Student: On one helix of this bacterial lysozyme sits a glutamine that the starting nanobody meets with four different residues. Here are the two chains.

Lysozyme target: MTIMNTVEQIKKHEGFRRFPYYCTAGKLTIGYGRNLEQNGIAEEEAEQLLAQDVANAQAGVRRRVDISHCNEARQAVLTNMAFNLGVRGLLGFSNMLDAVQHGDFERAALEMLDSRWAKQVPERAEELAQQMLSGQWQS

Starting nanobody: EVQLVESGGGLVQAGGSLRLSCAASGSISNAVFIGWYRQAPGKQRVVVASITGGGRIGYSNSVKGRFTISRDNAKNTVYLQMNSLKPEDTAVYYCWLYSRSRGEYWGQGTQVTVSS

Structure prediction before any mutation:
């Protein structure tokens, strides 16, 4: 298995770096010596990263927010917001989360739009507020 | 305070069209949400179509492609164009508005009945 032996040898020589760094040639690099400037990431790789990041955001929401009134579309609103803001950022939406936990989705959607976040990302916020309001996917 | 008055309801055959209007007694330009709900016999009231203050339109899946919501801020009026009507669309249709300063307002409703 020549490719697998080469992989293990490269892992040994390059080492693993979780965070970006500049190699000796001054190129932005990550992982096992991947030159981000030349190679970037492929769409398939980005999809794998996204799946993990969404799963982490979803788990964070489920641990901290009572979603018992939410269907899948409304849970996805919370996950999307946690992905965008971080779970801690989402938890700062106290009035919105209170509304969600009481099943008051009209108030929840209002609180989403009455925020600094909504001014910063208006198209995303308005789409997600429509989804929170209706409980139906908006794509 | 805002009063909402719906009109345009009635009886129509399946496949037909109706246009609902909702006249507001005050400005609708500052609404956070404005839209239409419906309540079928024995069911909970549900959102059908809405417009955000930023202009984003949302539809329920059951009406997407058949209904069109629009607004005319100069006339303080919201419309719901309902095409390709089905018996399942039979309900009381309510105009709805949410204002940041004054809260939530509902019209009295207009009956839409779609015969097969």
């Amino acid at each position: 298995m020549t490719i697998m032996n080469t992989v293990e040898q490269i892992k040994k020589h390059e080492g693993f770096r979780r965070f970006p760094y500049y190699c000796t040639a001054g190129k932005l690099t990550i992982g096992y010596g991947r030159n981000l400037e030349q190679n970037g990431i492929a769409e398939e790789e980005a999809e794998q990263l996204l799946a993990q990041d969404v799963a982490n955001a979803q788990a964070g929401v489920r641990r901290r927010v009572d979603i018992s009134h939410c269907n899948e579309a409304r849970q996805a609103v919370l996950t999307n917001m946690a992905f965008n803001l971080g779970v801690r950022g989402l938890l700062g939406f106290s009035n919105m989360l209170d509304a969600v936990q009481h099943g008051d989705f009209e108030r929840a959607a209002l609180e989403m739009l009455d925020s600094r976040w909504a001014k910063q990302v208006p198209e995303r916020a308005e789409e997600l507020a429509q989804q929170m309001l209706s409980g139906q996917w908006q794509s | 305070e805002v009063q909402l008055v719906e009109s345009g309801g009635g009886l129509v055959q399946a496949g037909g069209s109706l246009r609902l209007s909702c006249a507001a007694s005050g400005s609708i330009s500052n609404a956070v949400f404005i839209g239409w709900y419906r309540q079928a016999p024995g069911k909970q009231r549900v959102v059908v179509a809405s417009i955000t203050g930023g202009g984003r339109i949302g539809y329920s899946n059951s009406v997407k492609g058949r209904f069109t919501i629009s607004r005319d801020n100069a006339k303080n009026t919201v419309y719901l164009q309902m095409n390709s009507l089905k018996p399942e669309d039979t309900a009381v249709y309510y105009c709805w508005l949410y204002s940041r300063s004054r809260g939530e307002y509902w019209g009295q409703g207009t009956q839409v009945t779609v015969s097969s």

Tutor: That is the target's Gln130, numbering sequentially along each chain. Residues we discuss from 106 upward are lysozyme's, and lower ones are the binder's. All structures and binding outcomes here are computer predictions, not measurements.

Student: Binder Ile51, in CDR2, only grazes Gln130. Does I51K weaken binding?

Tutor: No, it is predicted to strengthen it, and this becomes the best design so far. Lysine also just brushes Gln130, so the contacts don't explain the gain.

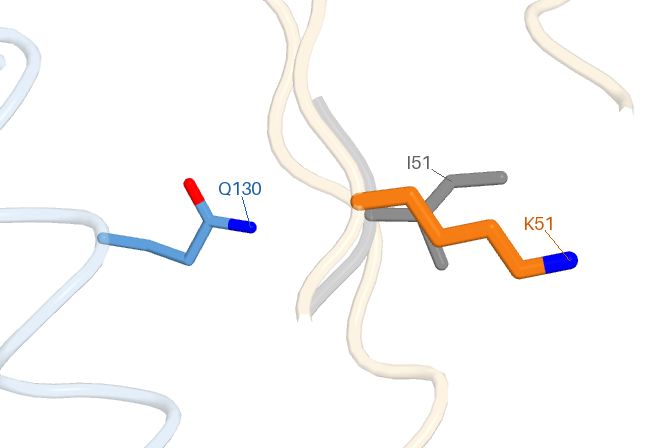
I51K beside Gln130, with the old side chain gray, the new one orange and target residues blue. These views use one predicted model apiece and draw its polar contacts as dashes; the description keeps to bonds found in a majority of the models.

Student: Arg56 in CDR2 lies against Glu126, forms a salt bridge with Glu127 and makes a backbone hydrogen bond with Gln130. Would R56F compromise the hold?

Tutor: Yes, the predicted hold loosens. Phenylalanine rests against all three and keeps the backbone bond, but loses the salt bridge. This acidic patch probably prefers a positive charge.

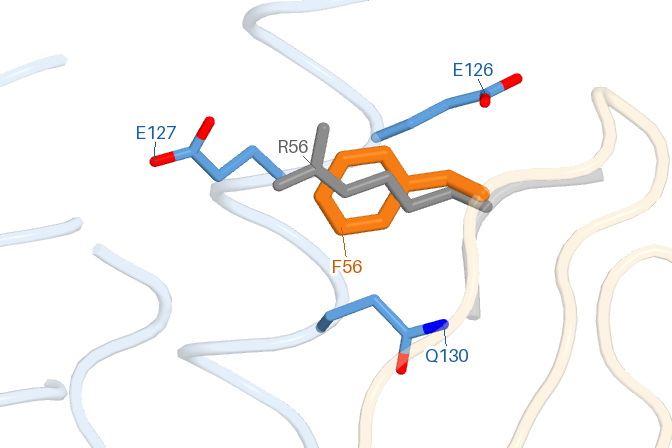
R56F with target Glu126, Glu127 and Gln130.

Student: Phe33 in CDR1 nestles against Ala109, Leu113 and Leu133. Does the F33L candidate bind less or more avidly?

Tutor: Far less avidly, by prediction, with no reliable binding pose. Leucine may be too small to fill that hydrophobic patch.

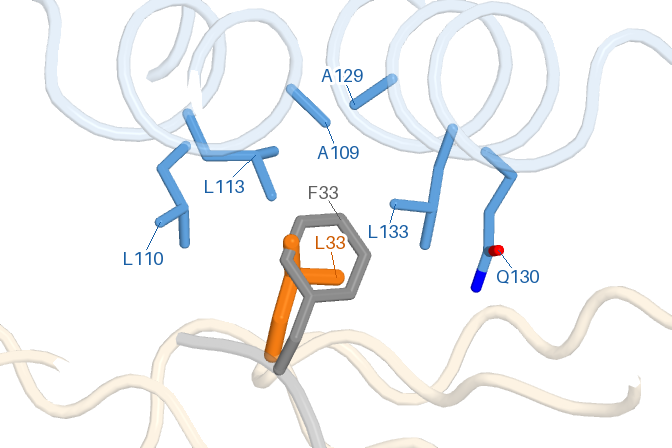
F33L among target Ala109, Leu113, Ala129 and Leu133.

Student: Ser50 in CDR2 makes two hydrogen bonds with Gln130, one involving backbone. How would S50G change the interaction?

Tutor: It would weaken it greatly in the model, which cannot place the binder with confidence. Losing the hydroxyl probably costs a bond, and glycine may also loosen the strand.

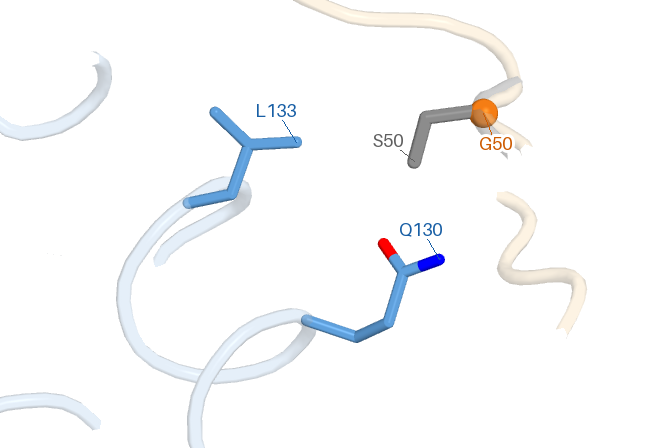
S50G overlaid on the earlier pose, with target Gln130 and Leu133.

Student: Glu104 in CDR3 sits near the target's Glu106, negative beside negative. Is E104D expected to enhance or reduce affinity?

Tutor: Expected to reduce it sharply. Aspartate makes no lasting target contact, and binder Tyr98 loses touch with Glu106 and Arg107. Drawing back a like charge ought to help, so perhaps the shorter side chain disturbs the loop.

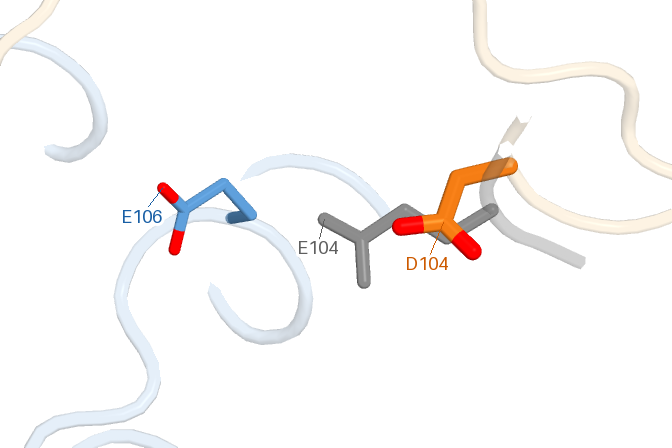
E104D near target Glu106.

Student: Back to Phe33, on Ala109, Leu113 and Leu133. After F33Y, how well does the nanobody bind?

Tutor: Far less well, the prediction says, and no dependable pose emerges. The added hydroxyl probably crowds the patch or is buried without a partner.

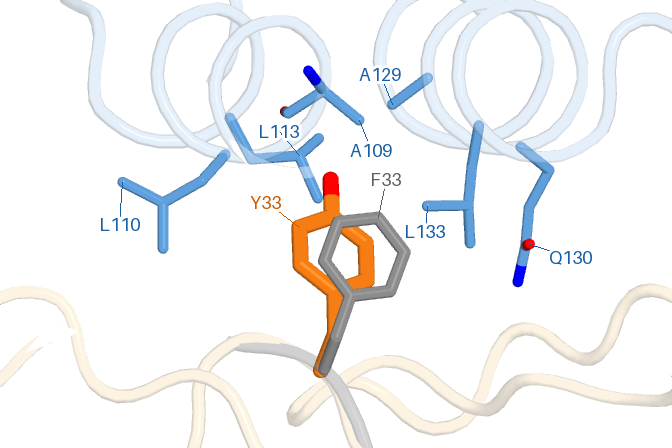
F33Y overlaid on the earlier pose, with target Ala109, Leu113, Ala129 and Leu133.

Student: Gly54 in CDR2 makes only glancing contact with Glu126. Does G54L weaken binding?

Tutor: Yes, severely in the model, leaving no trustworthy pose. A branched, greasy side chain may suit neither this turn nor its acidic surroundings.

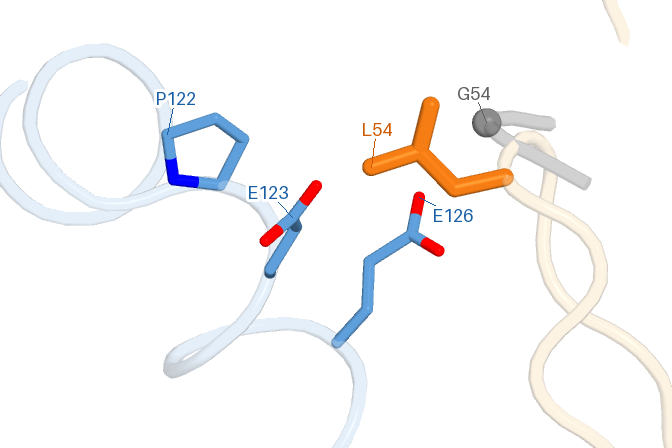
G54L with target Pro122, Glu123 and Glu126.

Student: Tyr98 in CDR3 leans on Glu106, Arg107 and Leu110. Would Y98L compromise the hold?

Tutor: Unlikely; the predicted hold tightens, making I51K/Y98L the best design so far. Leucine keeps Glu106 and Leu110 but gives up Arg107. Binder Arg102 now touches Leu110 and Asp114 and forms a salt bridge with Glu111, while Arg100 stops packing against Asp114. The smaller hydrophobic residue may let the loop settle better.

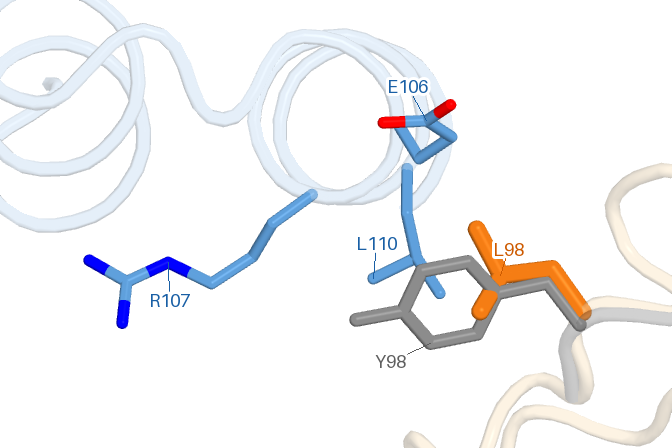
Y98L with target Glu106, Arg107 and Leu110.

Student: Ser50 still has its two bonds with Gln130. Does S50N bind less or more avidly than our new best?

Tutor: About equally avidly, as modelled, so serine stays. Asparagine keeps one hydrogen bond with Gln130 and touches Leu133. Binder Arg56 gains a bond to Gln130, while Asn61 loses one to Gln136. Since glycine fared badly, a small polar side chain seems to be what counts.

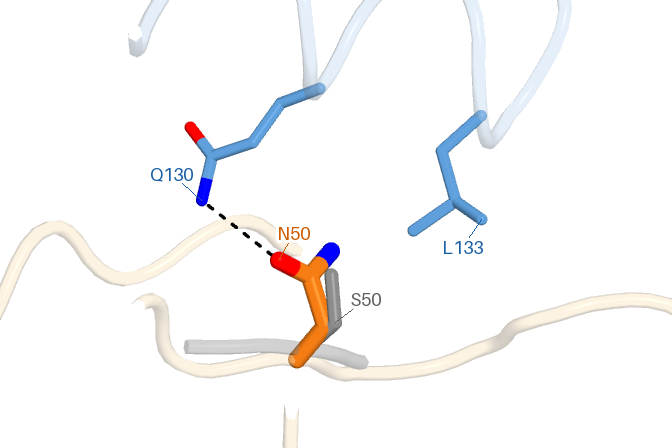
S50N with target Gln130 and Leu133.

Student: And Gly54, at the edge of Glu126: how would G54N change the interaction?

Tutor: It likely wouldn't change the predicted strength, so glycine stays. Asparagine adds a hydrogen bond to Glu126, perhaps too exposed to matter. It is polar and adopts glycine-like turns more readily than leucine, which may be why it is tolerated.

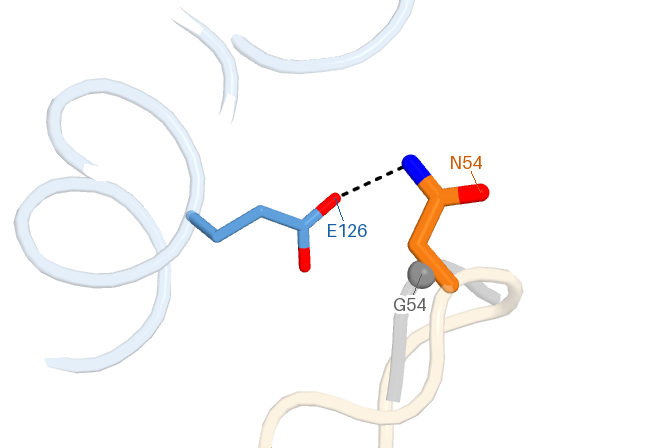
G54N beside target Glu126.

Student: Tyr59 in CDR2 scarcely reaches Gln136. Is Y59L expected to enhance or reduce affinity?

Tutor: Expected to do neither, and it isn't kept. Leucine has no consistent target contact, suggesting this position is peripheral.

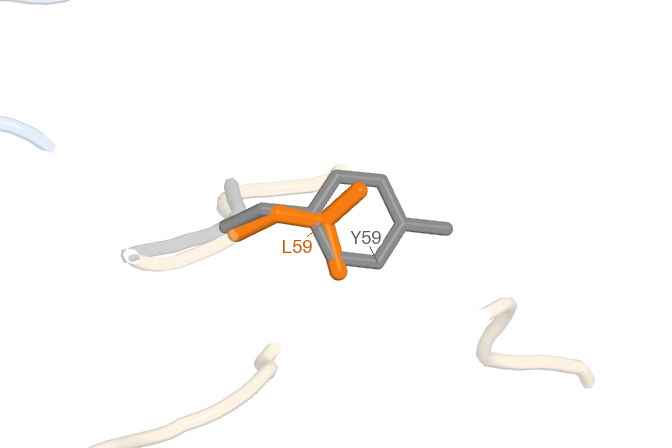
Y59L, with no target residue close enough to draw.

Student: With Leu98 in place, Phe33 contacts Ala109, Leu113, Ala129 and Leu133. After F33L in this background, how well does the nanobody bind?

Tutor: Less well, by prediction, though the drop is milder than before and a pose survives. Leucine reaches only Leu113, and binder Arg100 loses its salt bridge to Asp114. The ring seems necessary to span the patch.

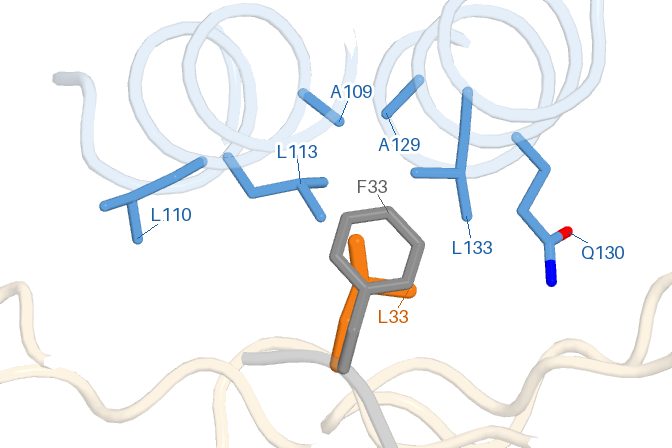
F33L among target Ala109, Leu113, Ala129 and Leu133.

Student: Trp96 in CDR3 lies across Glu106 and Leu133. Does W96K weaken binding?

Tutor: Yes, predicted binding falls steeply. Lysine gains a salt bridge with Glu106 but lets go of Leu133. The binder also loses contacts from Phe33 to Ala129, Val47 to Ser134 and Asn61 to Gln136. A charge pair apparently cannot replace the broad ring.

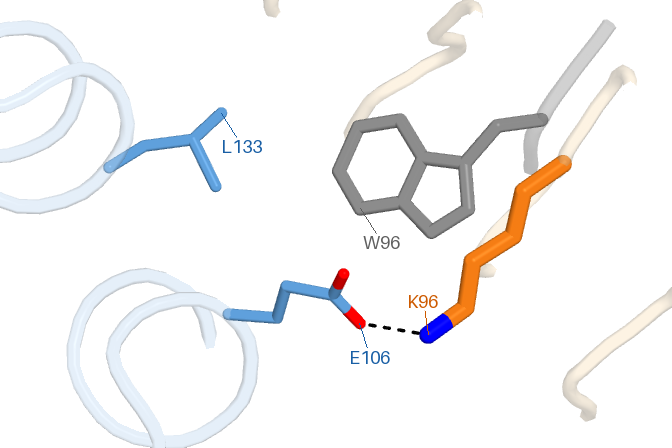
W96K with target Glu106 and Leu133.

Student: Thr52 in CDR2 touches Leu113 and Gln130 and hydrogen-bonds to Glu126. Would T52I compromise the hold?

Tutor: Unlikely; the modelled hold stays about the same, and threonine remains. Isoleucine sits against all three, so extra packing may offset the lost bond.

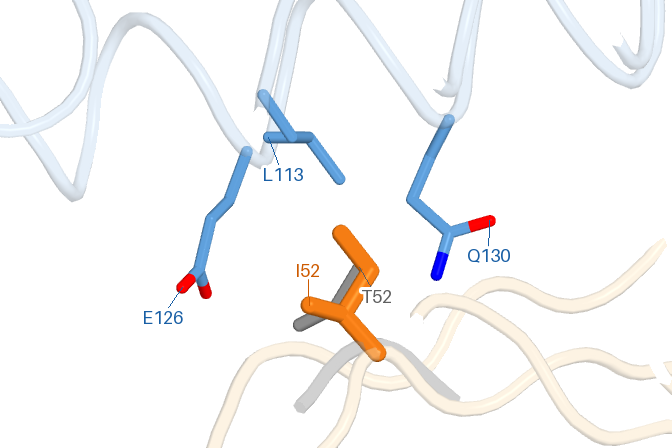
T52I with target Leu113, Glu126 and Gln130.

Student: Arg102 in CDR3 rests on Leu110 and forms salt bridges with Glu111 and Asp114. Does R102P bind less or more avidly?

Tutor: About equally avidly in the prediction, so arginine is retained. Proline makes no stable contact, but binder Arg100 picks up a salt bridge to Glu111 and packs against Asp114. One arginine can apparently cover for the other.

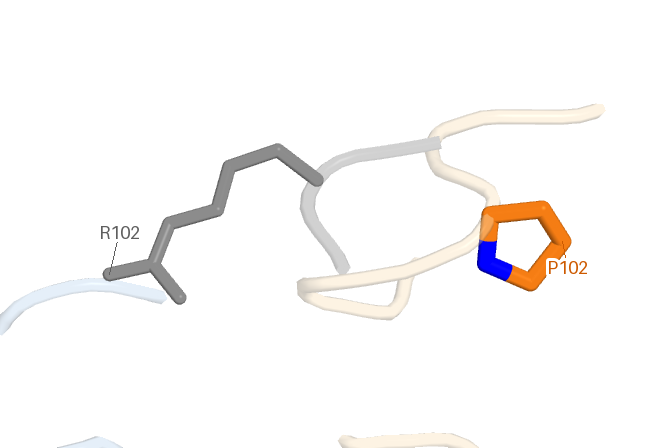
R102P, with the old binder overlaid on the new pose and no target residue close enough to draw.

Student: Returning to Ser50 and its bonds with Gln130, how would S50I change the interaction?

Tutor: It would weaken it drastically in the model, with no credible pose. Isoleucine's side chain cannot hydrogen-bond and may crowd the glutamine, which fits serine and asparagine faring best here.

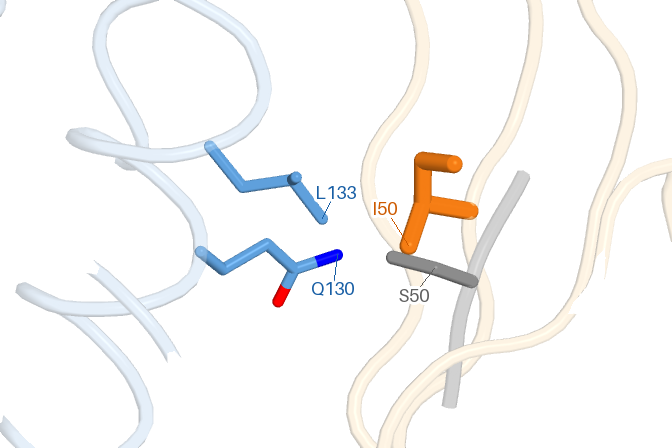
S50I with target Gln130 and Leu133.

Student: Leu98 touches Glu106 and Leu110. Is L98K expected to enhance or reduce affinity?

Tutor: Expected to reduce it. Lysine keeps only Leu110 and forms no salt bridge with Glu106. Nearby Arg107 may repel it, and a compact hydrophobic residue seems to fit better than either lysine or tyrosine.

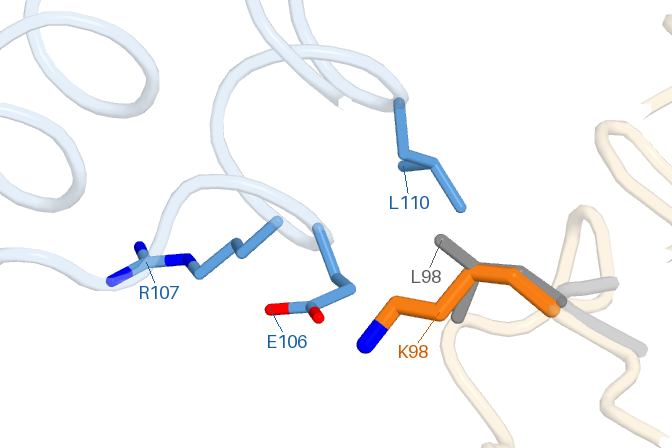
L98K with target Glu106, Arg107 and Leu110.

Student: Which design comes out best overall?

Tutor: I51K/Y98L, which is predicted to bind far better than the start, with a confidently modelled interface.

Final nanobody: EVQLVESGGGLVQAGGSLRLSCAASGSISNAVFIGWYRQAPGKQRVVVASKTGGGRIGYSNSVKGRFTISRDNAKNTVYLQMNSLKPEDTAVYYCWLLSRSRGEYWGQGTQVTVSS

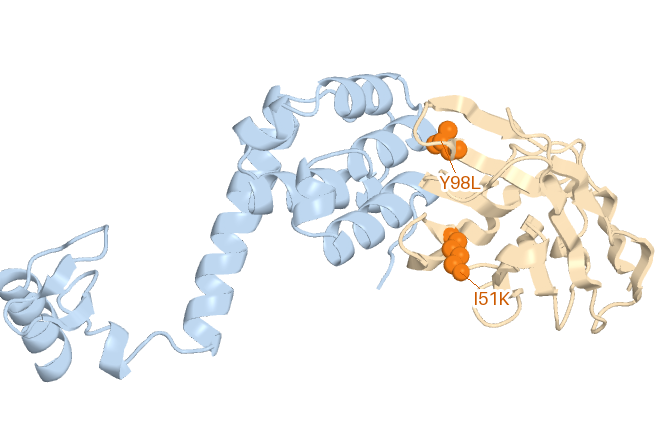
The final complex, with lysozyme pale blue, the binder pale orange and side chains that differ from the start as orange spheres.

Student: So what does this target want from a binder?

Tutor: The predictions favor covering its hydrophobic helical face with rings: Phe33 over Ala109, Leu113, Ala129 and Leu133, and Trp96 over Glu106 and Leu133. They favor leucine at 98 against Leu110, and a small hydrogen-bonding side chain at 50 for Gln130. At the acidic edges they favor Arg56 for Glu127 and, it seems, at least one CDR3 arginine for Glu111 and Asp114. Lys51 and Glu104 are also preferred, for reasons the contacts leave unclear.

Binder positions 52, 59 and 102 tolerate the swaps tried. The predictions argue against leucine or tyrosine at 33, glycine or isoleucine at 50, leucine at 54, phenylalanine at 56, and lysine at 96 or 98, even with the target's Glu106 close by.